Q: What surface does this minibinder cover on its target, a baseplate wedge protein from unclassified Caudoviricetes?

Target: MFERFFKMSLLNDTFDDSGYGHEDFKTVIEDHLPILSRADNIDQVINVAPIDAARWEYDFSGLLRFLGVQPQYHWATMRVNGLRSADEYRSDLIQIKIPSKEVIDRLYNYYNTVIRKSAG

Starting binder: SEEESEEIAEKKEKKKTYKFKAKSGRELSLTYKLIAYKYKEGGPPSRLTVAKKKDKGYTAEEREERGNVFLNLPNNEELNKLVEELFKQ

A: It covers a target strand, D43 to N47, and the preceding loop, R38 to I42. The binder's third strand pairs with that strand through backbone hydrogen bonds, while its helix rests against both strand and loop. All structures and binding changes here are computed predictions, not laboratory measurements. Each round starts from the running best, and mutations carry forward only if predicted binding is stronger.

Q: What happens in the first round, with R to T at position 63?

A: R63, in the binder's helix, only grazes target D40. Predicted binding is weaker. Threonine packs against D40, but the binder shifts, gaining a hydrogen bond from its Y39 to target D52 and losing one from its E64 to the backbone of target A39. The rearrangement may cost more than it gains.

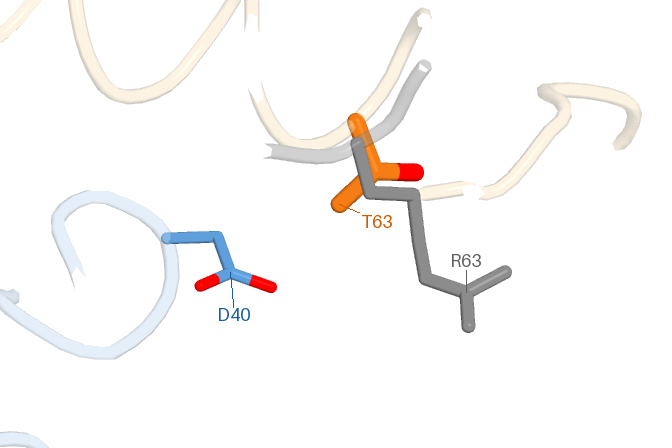
R to T at position 63, with the old side chain in gray, the new one in orange and target D40 in blue. The close-ups each come from a single predicted structure, whose polar contacts are dashed; the text counts only contacts that most of the models share.

Q: And G to M at position 67?

A: This helix glycine lightly touches target A39 and D40. With methionine, predicted binding is far weaker, and no reliable pose emerges. A long side chain probably lacks room between the helix and the target loop.

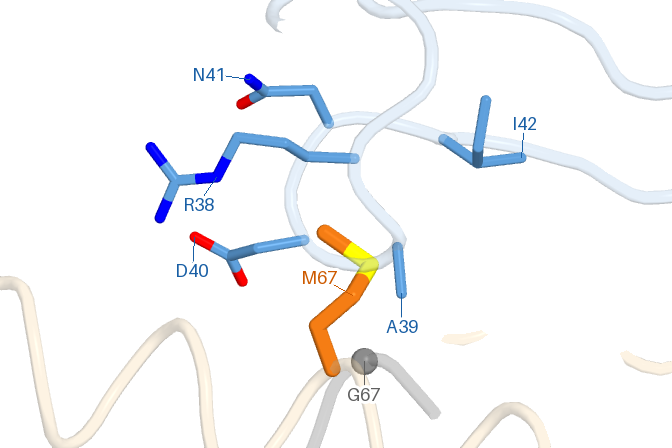
G to M at position 67, overlaid on the earlier pose beside target R38 to I42.

Q: How about R to K at position 47 together with L to S at position 71?

A: Binder R47 lies against target I46, and binder L71 against target A39 and I42. The pair makes predicted binding much weaker, leaving the binder's placement uncertain. Losing leucine's nonpolar packing is a plausible cause, but the mutations' effects cannot be separated.

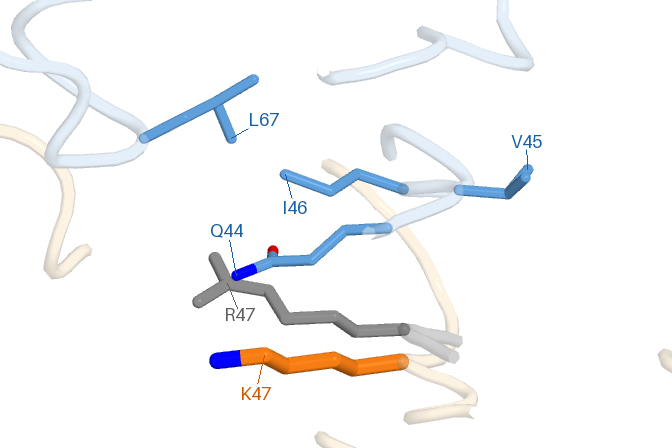
R to K at position 47, overlaid on the earlier pose near target Q44, V45, I46 and L67.

Q: What does V to I at position 50 do?

A: V50, in the binder's pairing strand, shares a backbone hydrogen bond with target D43. Predicted binding is stronger, and this becomes the running best. I50 pairs with target V45 instead, and binder K52 gains hydrogen bonds to the backbone of target A39, D40 and I42. Both valine and isoleucine suit strands, but the larger residue may favor an alignment that brings K52 to the loop.

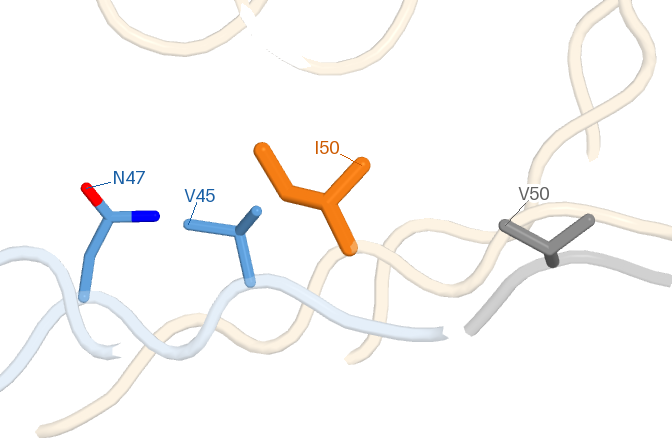
V to I at position 50, shown in the new pose with target V45 and N47.

Q: What about I to D at position 50?

A: I50 holds that backbone pairing with target V45. Aspartate leaves predicted binding far weaker. It only brushes target D43, and the binder moves: its P45 gains packing, but its S46 and L48 lose their pairing with target A49 and N47. Aspartate is charged and forms strands poorly, which likely unsettles the pairing.

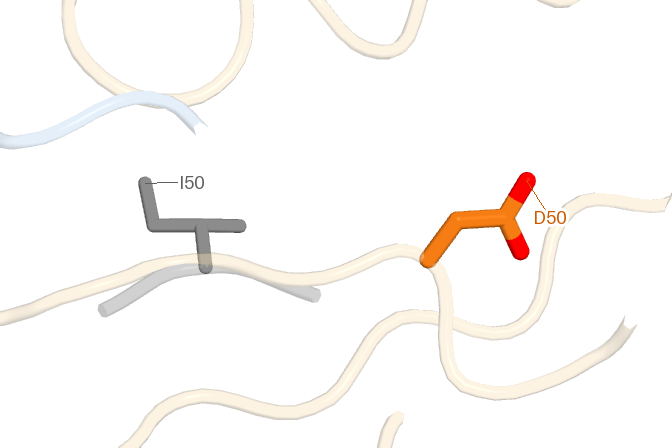
I to D at position 50, with no target residue close enough to draw.

Q: Suppose a round combines G to A at position 67 with P to R at position 74?

A: Binder G67 skims target A39 and D40, while P74, in a binder loop, now rests on target Q95. Predicted binding is much weaker, with no dependable pose. Crowding at position 67 would agree with the methionine result, though losing the rigid proline could also be responsible.

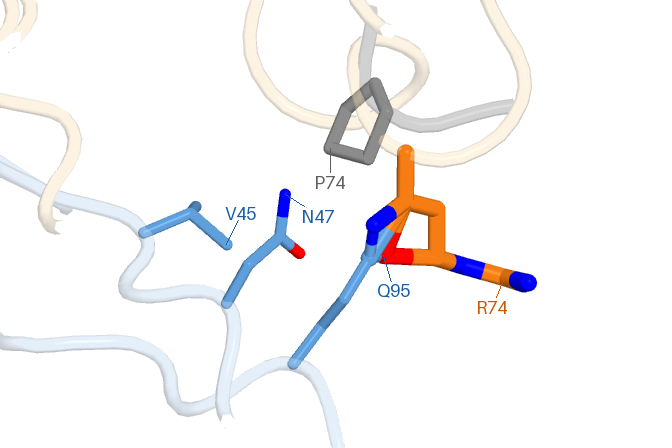
P to R at position 74, with target V45, N47 and Q95.

Q: What comes of K to T at position 15?

A: K15, in the binder's first strand, has no steady contact with the target. Predicted binding comes out weaker. Threonine has none either, yet the pose shifts, binder E6 meets target W56, and the pairing with target N47 and A49 is lost. Local contacts do not explain this.

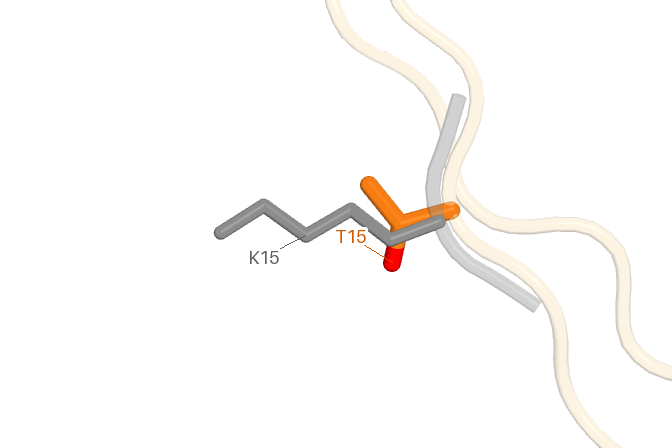
K to T at position 15, with no target residue nearby.

Q: And E to T at position 27 plus N to E at position 72?

A: Neither E27, in the binder's second strand, nor N72, in its helix, steadily touches the target. Together the mutations give stronger predicted binding, so both join I50 in the running best. The new residues also make no steady contact, while binder Y39 gains packing on target D52 and binder E64 loses packing on target R38. The benefit seems indirect and cannot be assigned to either mutation.

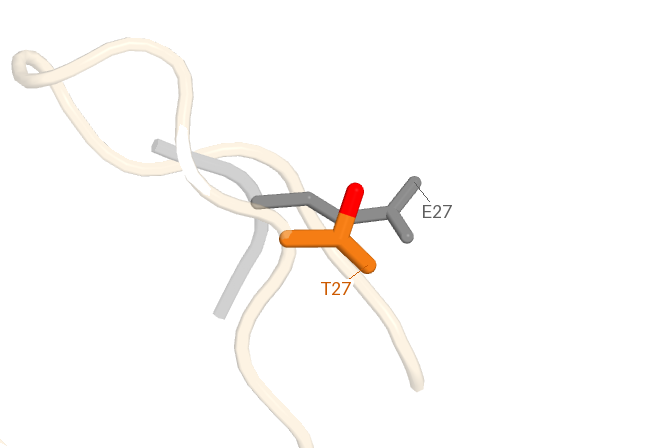
E to T at position 27, with no target residue in range.

Q: How does E to A at position 3 fare?

A: E3 sits in a loop near the binder's start, without lasting target contact. Predicted binding is weaker with alanine, which also stays off the target. Binder R47 gains a hydrogen bond to the backbone of target F66 and binder T49 meets target Q44, but binder Y39 stops packing on target D52. That loss may matter, though its link to position 3 is unclear.

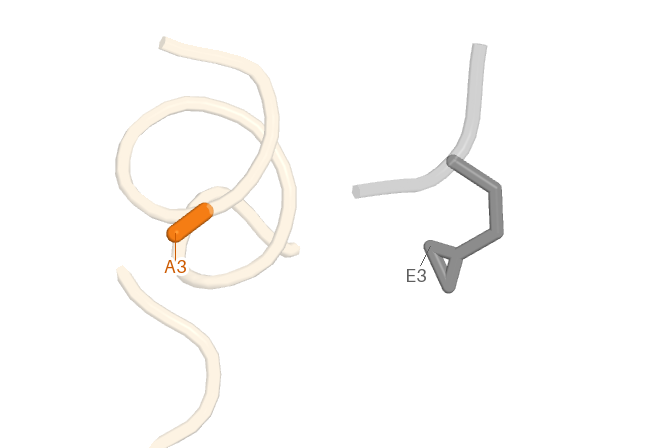
E to A at position 3, with no target residue close by.

Q: What about G to P at position 67?

A: The glycine lies just against target A39 and D40. Proline makes predicted binding far weaker. It grazes only A39, and the displaced binder loses contacts with target A49, D52 and L67. Proline may distort the helix, and tight space would fit all the substitutions at this position.

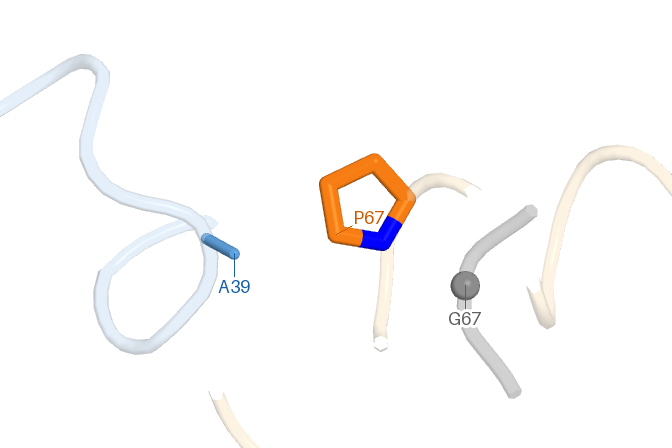
G to P at position 67, shown in the new pose with target A39.

Q: And E to D at position 2?

A: E2, in the binder's opening loop, makes no steady target contact. Predicted binding is about the same, so E2 stays. Aspartate makes none either, and keeping the charge away from the interface presumably changes little.

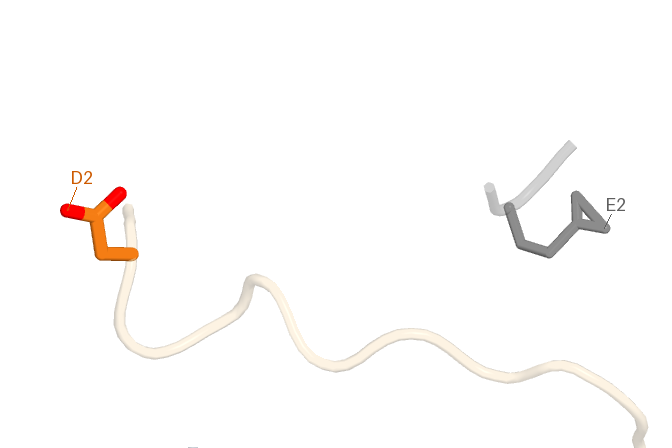
E to D at position 2, with no target residue near enough to show.

Q: What follows from R to L at position 47?

A: R47, in the pairing strand, now lies across target I46 and L67. Much weaker predicted binding results. Leucine merely brushes target N47, and the shifted binder loses contacts with target A39, I42 and I46. Arginine's long, flexible stem may reach this nonpolar patch in a way that branched leucine cannot.

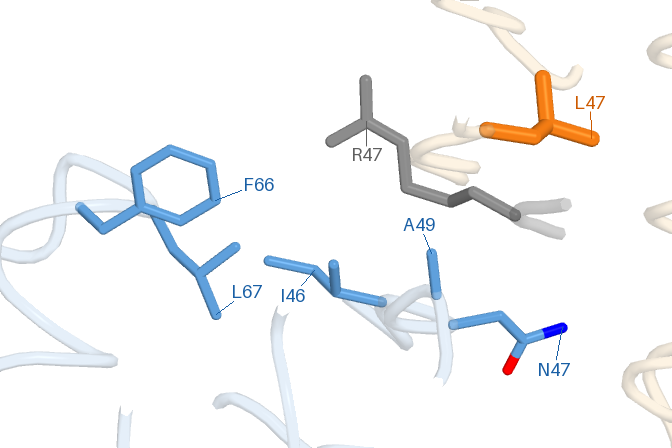
R to L at position 47, with target I46, N47, A49, F66 and L67.

Q: How about K to I at position 16 with A to S at position 22?

A: Both lie in the binder's first strand and lack steady target contacts. Predicted binding is far weaker, and no trustworthy pose appears. The contacts offer no explanation, though either mutation might disturb the binder's own fold.

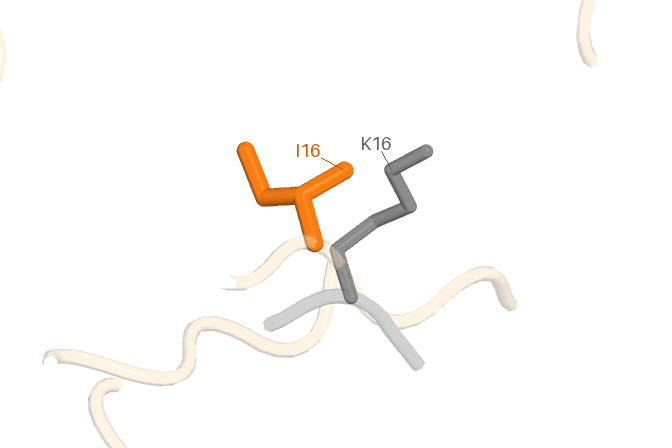
K to I at position 16, overlaid on the earlier pose with no target residue nearby.

Q: What happens with A to V at position 60?

A: A60, in the binder's helix, makes glancing contact with target R38. With valine, predicted binding is much weaker and the placement uncertain. Valine is bulkier and less suited to helices, so it may upset how this helix sits.

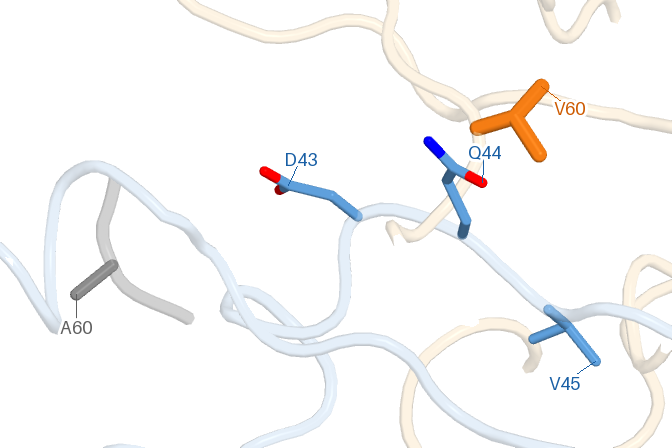
A to V at position 60, overlaid on the earlier pose with target D43, Q44 and V45.

Q: And F to V at position 70?

A: F70 reaches from the binder's helix across target I42, D43, Q44 and V45. Predicted binding becomes far weaker, with no reliable pose to inspect. Valine probably cannot cover the surface that the broad aromatic ring does.

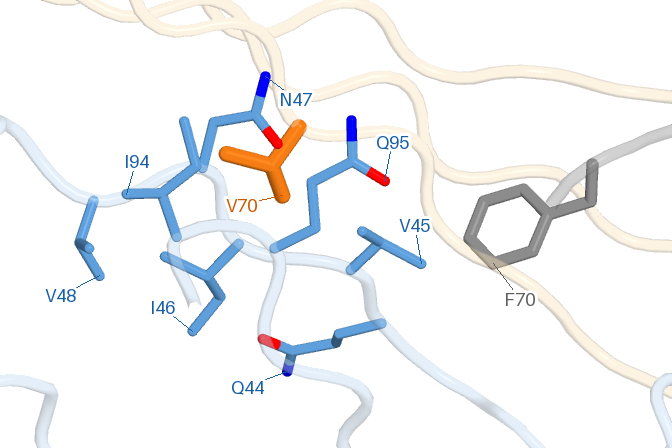
F to V at position 70, overlaid on the earlier pose with target Q44 to V48, I94 and Q95.

Q: What does K to I at position 52 do?

A: Binder K52 pairs with target D43 and hydrogen bonds to the backbone of target A39, D40 and I42. Predicted binding is far weaker. Isoleucine keeps no steady contact, and the binder shifts, losing contacts with target A49, D52 and L67. Lysine's amino group likely anchors the loop's carbonyl oxygens, which a hydrocarbon side chain cannot do.

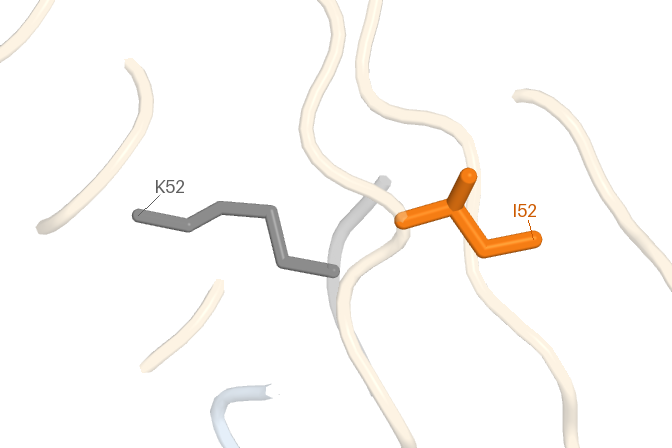
K to I at position 52, with no target residue close enough to draw.

Q: Which design is best overall?

A: It carries V to I at position 50, E to T at position 27 and N to E at position 72. Its predicted binding is far stronger than the starting design's, and its interface is modelled with confidence.

Final binder: SEEESEEIAEKKEKKKTYKFKAKSGRTLSLTYKLIAYKYKEGGPPSRLTIAKKKDKGYTAEEREERGNVFLELPNNEELNKLVEELFKQ

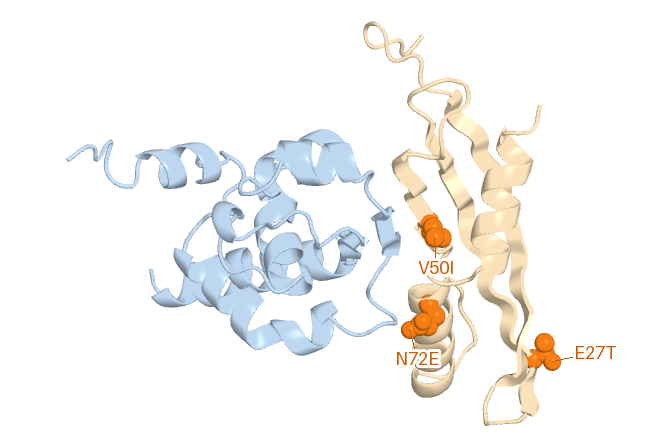
The whole final complex, with the target in pale blue, the binder in pale orange and the mutated side chains as orange spheres.

Q: So what does this target want from a binder?

A: The predictions favor a strand whose S46, L48, I50 and K52 pair with target A49, N47, V45 and D43, respectively. Along it, they prefer isoleucine at position 50, lysine at 52 to hydrogen bond with the target loop, and arginine at 47 to span target I46 and L67.

In the binder's helix, they favor a broad aromatic ring at 70 and small residues at 60 and 67. The best design also sets its L71 against target A39 and I42, its Y39 against target D52, and its K54, R63 and E64 in salt bridges with target E102, D40 and R38.

The predictions argue against aspartate at 50, branched nonpolar replacements at 47 or 52, smaller residues at 63 or 70, and bulk or proline at 67. Positions outside the interface also deserve care, since mutations there can move predicted binding either way.